Interviewer: The target is a DUF4097 domain-containing protein, with this sequence: MQKFDTTAPILARLDIPAGRIQFIAADRADTTVEVRPASASSSRDVKAAEQITVAYDGDGVLRIEAAPAKNRILGNSGSVEVTVQLPAGSRVEAKAASAELRGVGRLGDVTYECAQGTVKLDETEGARLTLQAGDITVGRMGGPGELRTQKGDLRITEAVRGTVTLRTESGDISVGAARGVSASLDAGTSYGRIDNGLQNTEGAESPLTIRATTSHGDISARSV

The starting minibinder is: GPPRYPEVTVYNAKTQKYEVVPENEVVVITNGKGKVYEVTIERVDDDDDDGIFRYRIRYRRIN

Predicted structure:
Amino acid sequence: MQKFDTTAPILARLDIPAGRIQFIAADRADTTVEVRPASASSSRDVKAAEQITVAYDGDGVLRIEAAPAKNRILGNSGSVEVTVQLPAGSRVEAKAASAELRGVGRLGDVTYECAQGTVKLDETEGARLTLQAGDITVGRMGGPGELRTQKGDLRITEAVRGTVTLRTESGDISVGAARGVSASLDAGTSYGRIDNGLQNTEGAESPLTIRATTSHGDISARSV
Amino acid sequence: GPPRYPEVTVYNAKTQKYEVVPENEVVVITNGKGKVYEVTIERVDDDDDDGIFRYRIRYRRIN
């Protein structure tokens, strides 16, 4: 476990091949990073964990990444578990080939790219979250952003402002407008229903625009 | 099954039901605060040619 002094929110940049990523945002003035093999009995996982470098140079940027490998074999990379505890409001830029992403507490802007994995974030400002397979859930999204997968459901429980775009090909989309927020809905599907339960829509400028598209699935929007 | 356009509904607090909004029709709903709206849908042309039917749902307050 490594520990760094961080008196203000930071940017965490993470790039791992596979496994599980957890960010725990809290009211704190330090950041801790723990990297473990997904299975301690797997030599592949142990080697993958040993190849993760963690660096923070006091510049506000935490870097967690696999070291370059001379003969890296894609698809045979080991799985790791990375847990980062950091100040509330910290931003995240992460990518993986196959990993779950869990965000606990209040994060800033979050960017994530992954082929397979589930994303569950409690609270973000903006977000740009892209999967090929897996579900994306954000509890509260305080700014604009984009949630995209090909196979899986997309959910934002409370969206607050800006343009929020959700796109899947096979799965359902559900968006709640935060209490008291007027929103507009642009929605499309080939096979499914579009249910608009937004109650506080005004005809003029809405602070929240929801754009939702699926090919096979239902789209619902509601006022919380 | 046969090709179908997606069904678009809006919630009407007066009836406590989601009501269908047919293309080229106006549906009147009441929200939870008693405001009354004319609701229409507009099918939006799509350059992507992906087979997705996109709708813009429009509200016009009338009280």

Designer: Every structure and effect here comes from computational prediction, not measurement.

Interviewer: What happens when the binder's valine 8 changes to serine?

Designer: It is predicted to weaken binding. Val8, in the first strand, rests against the target's Ile194, and with serine the binder has no reliable modelled placement. A small polar group is probably a poor partner for isoleucine. The starting design remains the parent, the best so far.

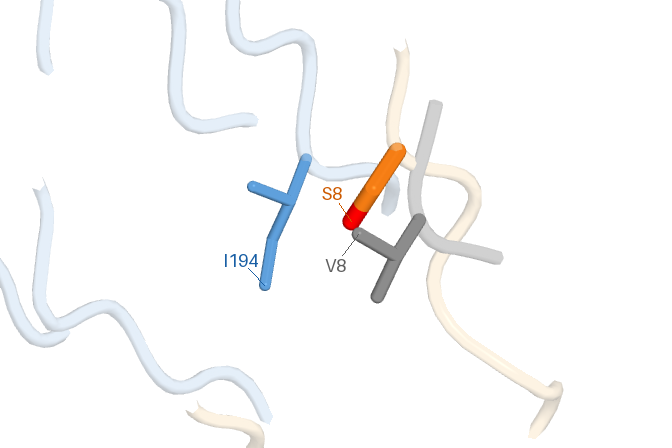
Valine 8 to serine beside the target's Ile194, with the old side chain gray, the new one orange and target residues blue. These views use one predicted model apiece and draw its polar contacts as dashes; the text counts only contacts that most of the models share.

Interviewer: And tyrosine 11 to histidine, in the same strand?

Designer: It scores about level with the parent and is not kept. Both residues make a backbone hydrogen bond with the target's Asn196, which may explain why either ring serves.

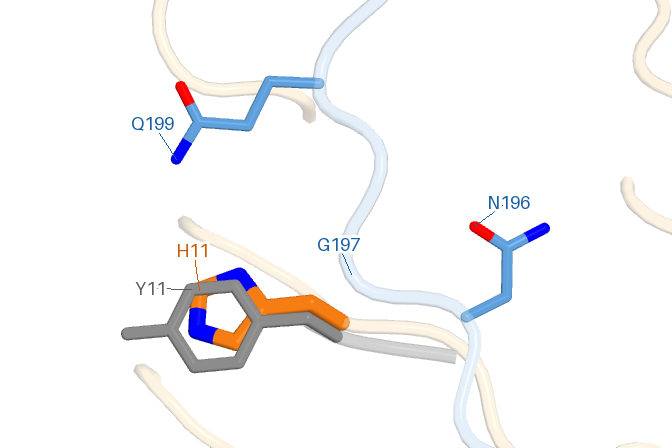
Tyrosine 11 to histidine, with the target's Asn196, Gly197 and Gln199.

Interviewer: What about aspartate 48 to glutamate?

Designer: That gives a better predicted binder, which becomes the parent. Asp48, in a binder loop, has no consistent partner, whereas Glu48 forms a salt bridge with the target's Arg167. The extra methylene plausibly brings the charge within reach. Meanwhile, the binder's Ile52 loses contact with the target's Thr213.

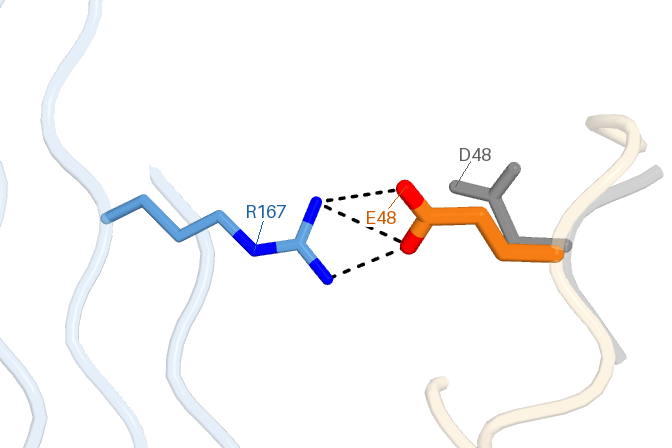
Aspartate 48 to glutamate, with the target's Arg167.

Interviewer: How does glycine 32 to aspartate fare?

Designer: It scores above the parent and is carried forward. The loop glycine only grazes the target's Gln199, while aspartate packs against it and hydrogen-bonds to it through the binder's backbone. No salt bridge appears, so added surface or a steadier loop may matter more than charge.

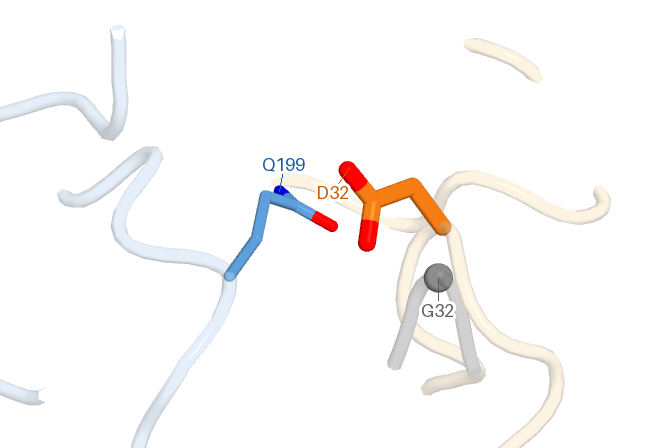
Glycine 32 to aspartate, with the target's Gln199.

Interviewer: This round changes phenylalanine 53 to tryptophan. What follows?

Designer: Predicted binding weakens, so phenylalanine stays. In the binder's fifth strand, Phe53 shares a backbone hydrogen bond with the target's Thr189. Tryptophan loses that bond and only brushes the target's Ala187, Gly188 and Thr189. The larger ring may fit less comfortably where the strands pair.

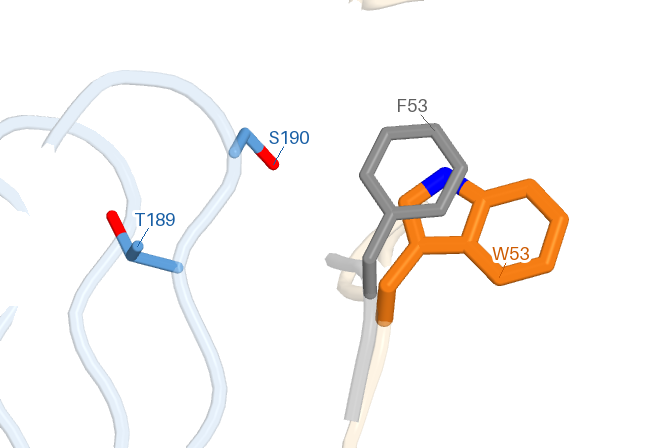
Phenylalanine 53 to tryptophan, with the target's Thr189 and Ser190.

Interviewer: And lysine 35 to serine, in the fourth strand?

Designer: Predicted binding is essentially unchanged, and the parent stands. Lysine forms a salt bridge with the target's Glu202, while serine makes no lasting contact. Perhaps that charge pair gains little over interacting with water.

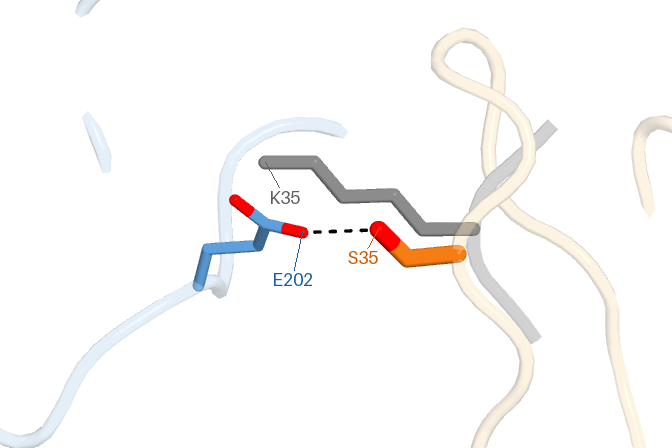
Lysine 35 to serine, with the target's Glu202.

Interviewer: What does threonine 9 to isoleucine do?

Designer: It scores far below the parent and is dropped. Thr9, in the binder's first strand, makes backbone hydrogen bonds with the target's Ile194 and Asn196 and also hydrogen-bonds to Asp195 between them. With isoleucine, no dependable complex emerges. It is branched like threonine but lacks the hydroxyl, suggesting that this polar contact matters, though extra bulk could also hurt.

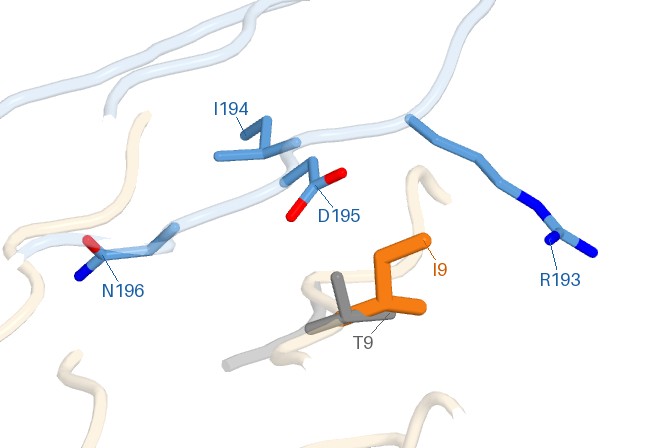
Threonine 9 to isoleucine, with the target's Arg193, Ile194, Asp195 and Asn196.

Interviewer: What about its neighbour, valine 10 to methionine?

Designer: The result is a poorer predicted binder, so valine remains. Valine hardly reaches the target's Asn196, and methionine packs against it. That added contact doesn't explain the decline; possibly the binder's strand is better supported by a beta-branched residue.

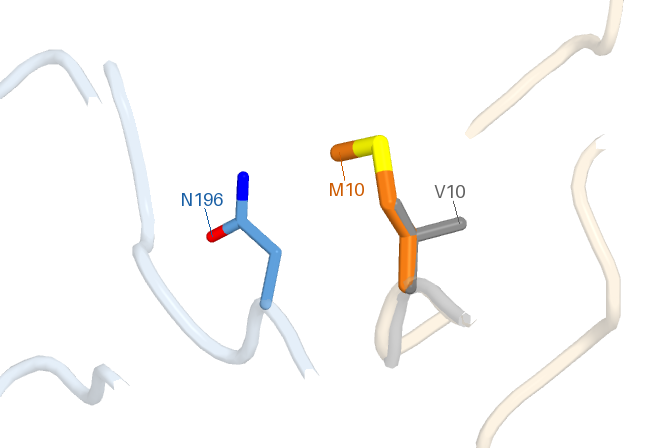
Valine 10 to methionine, with the target's Asn196.

Interviewer: And tyrosine 18 to proline, in the second strand?

Designer: This change is predicted to weaken binding and is set aside. The tyrosine lies against the target's Asp195 and Gly197, and proline maintains neither contact. Proline also lacks a backbone amide hydrogen, so it may disturb the strand.

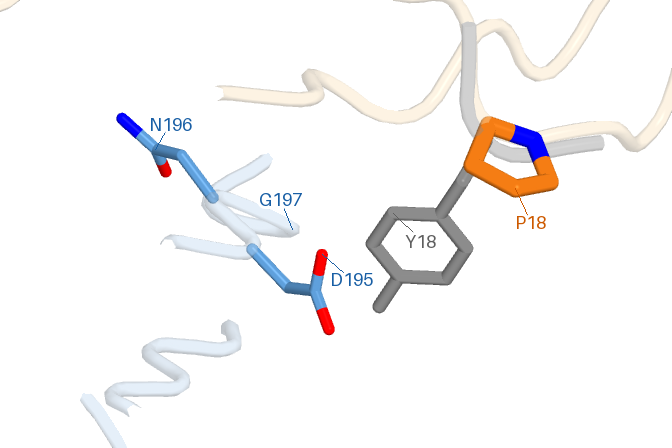
Tyrosine 18 to proline, with the target's Asp195, Asn196 and Gly197.

Interviewer: How does proline 6 to glutamine turn out?

Designer: It scores below the parent, which stays. Both residues pack against the target's Thr189 from a loop, and glutamine adds a hydrogen bond to its backbone. The binder's Tyr5, Thr9 and Arg54 gain contacts too. However, its Gly51 and Phe53 lose backbone hydrogen bonds to the target's Ser190 and Thr189, and its Asn31 stops packing against the target's Gln199. Proline's rigidity may hold a better overall arrangement.

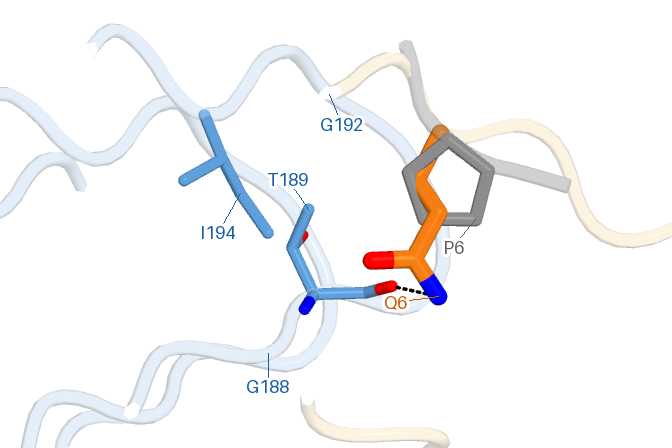
Proline 6 to glutamine, with the target's Gly188, Thr189, Gly192 and Ile194.

Interviewer: And glutamate 7 to serine, in that same loop?

Designer: It makes a poorer predicted binder and is not kept. Either residue forms a backbone hydrogen bond with the target's Ile194, so the contacts leave this unexplained. Glutamate does pair with the target's Arg193 in the starting design, though not in this parent, so some charge attraction may be lost.

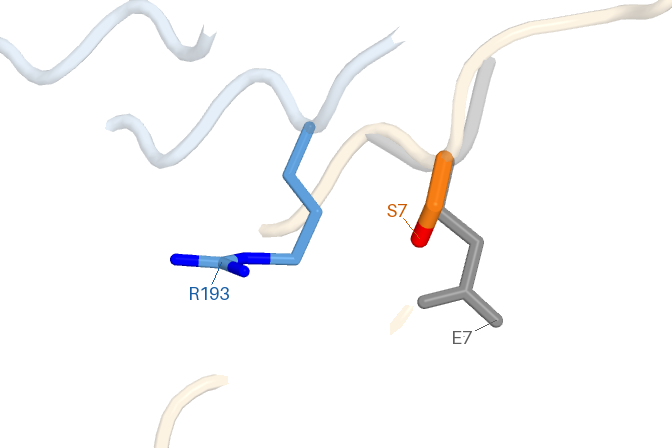
Glutamate 7 to serine, with the target's Arg193.

Interviewer: This round changes valine 44 to isoleucine. What is the effect?

Designer: It is predicted to strengthen binding, giving a new parent. Valine, in a loop, has no regular contact with the target, while isoleucine packs against the target's Asp186. One more carbon seems enough to span the gap.

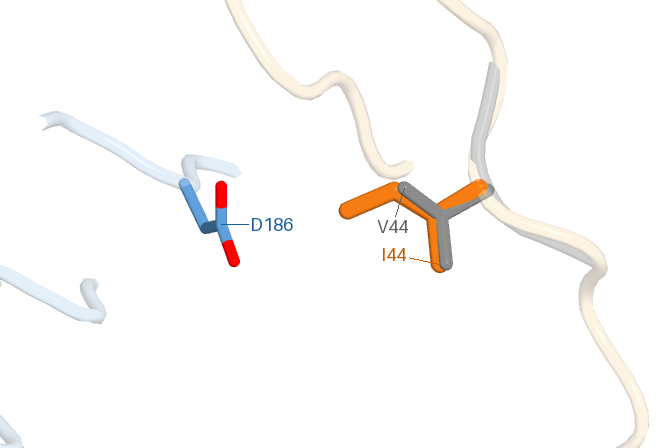
Valine 44 to isoleucine, with the target's Asp186.

Interviewer: What about tyrosine 5 to proline?

Designer: It scores above the parent and is kept. Neither loop residue holds a contact itself, but its neighbours gain some. The binder's Gly1 hydrogen-bonds to the target's Tyr191, its Pro3 packs against that tyrosine, and its Arg4 makes a backbone hydrogen bond with the target's Ser190. Proline restricts the backbone and may steer the binder's amino terminus toward this target loop.

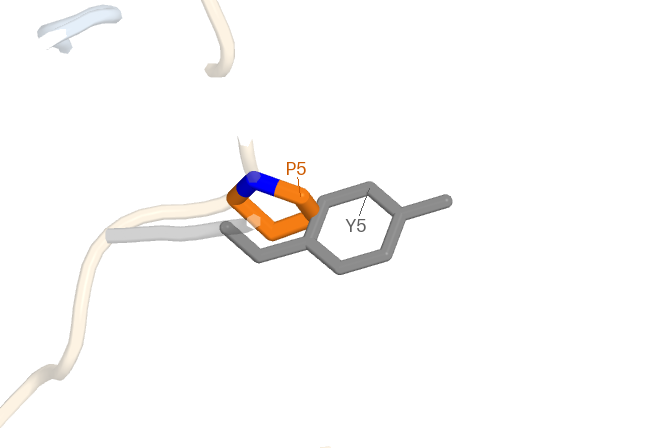
Tyrosine 5 to proline, with no target residue near enough to be drawn.

Interviewer: How does phenylalanine 53 to tryptophan fare on this parent?

Designer: Again it is a poorer predicted binder, and phenylalanine stays. This time the backbone bond to the target's Thr189 survives, but the binder's Arg4 loses its bond to the target's Ser190. The two rounds lose different bonds, suggesting that the bulkier ring unsettles this region more generally.

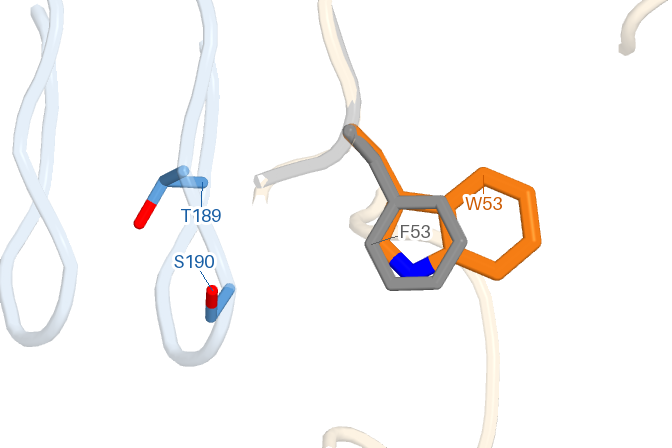
Phenylalanine 53 to tryptophan, beside the target's Thr189 and Ser190.

Interviewer: And valine 8 to aspartate?

Designer: It is predicted to weaken binding greatly and is dropped. Where valine nestles against the target's Ile194, aspartate leaves the binder without a trustworthy bound position. Placing a charge against that hydrocarbon is probably costly, and together with serine it points to a need for nonpolar packing.

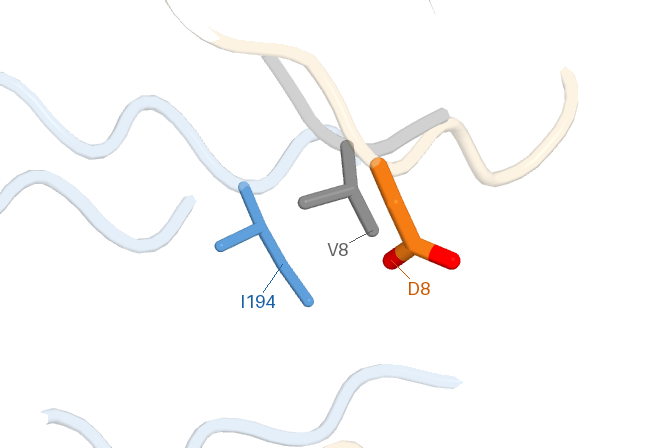
Valine 8 to aspartate, with the target's Ile194.

Interviewer: Which design comes out best overall?

Designer: The one combining aspartate 48 to glutamate, glycine 32 to aspartate, valine 44 to isoleucine and tyrosine 5 to proline. It scores far above the start, and its interface is confidently predicted.

Its sequence is: GPPRPPEVTVYNAKTQKYEVVPENEVVVITNDKGKVYEVTIERIDDDEDDGIFRYRIRYRRIN

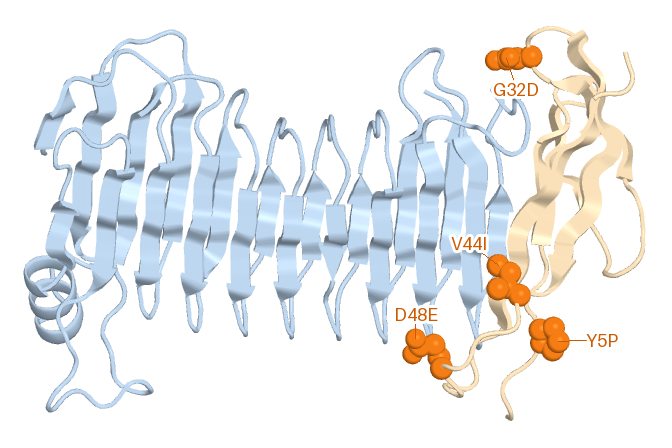
The whole final complex, with the target pale blue, the binder pale orange and side chains that differ from the start as orange spheres.

Interviewer: So what does this target want from a binder?

Designer: The predictions favor backbone pairing along two target strands. The binder's Glu7, Thr9 and Tyr11 pair with the target's Ile194 and Asn196, while the binder's Phe53, Tyr55 and Ile57 pair with the target's Thr189, Ala187 and Leu185. The clearest side-chain needs are a nonpolar residue at binder position 8, against the target's Ile194, and threonine at 9, beside the target's Asp195. Proline at 6, glutamate at 7, valine at 10 and tyrosine at 18 each outscore the alternative tried, while 11 tolerates histidine and 35 serine.

In the binder's loops, the predictions favor a rigid proline at 5, aspartate at 32 against the target's Gln199, and isoleucine at 44 reaching the target's Asp186. Glutamate is favored at 48, although its salt bridge is absent from the final model, where the binder's Asp50 still pairs with the target's Arg167.

They argue against polar or charged residues at 8, isoleucine at 9, proline at 18 and tryptophan at 53, and against gaining local contacts at the expense of existing backbone pairing.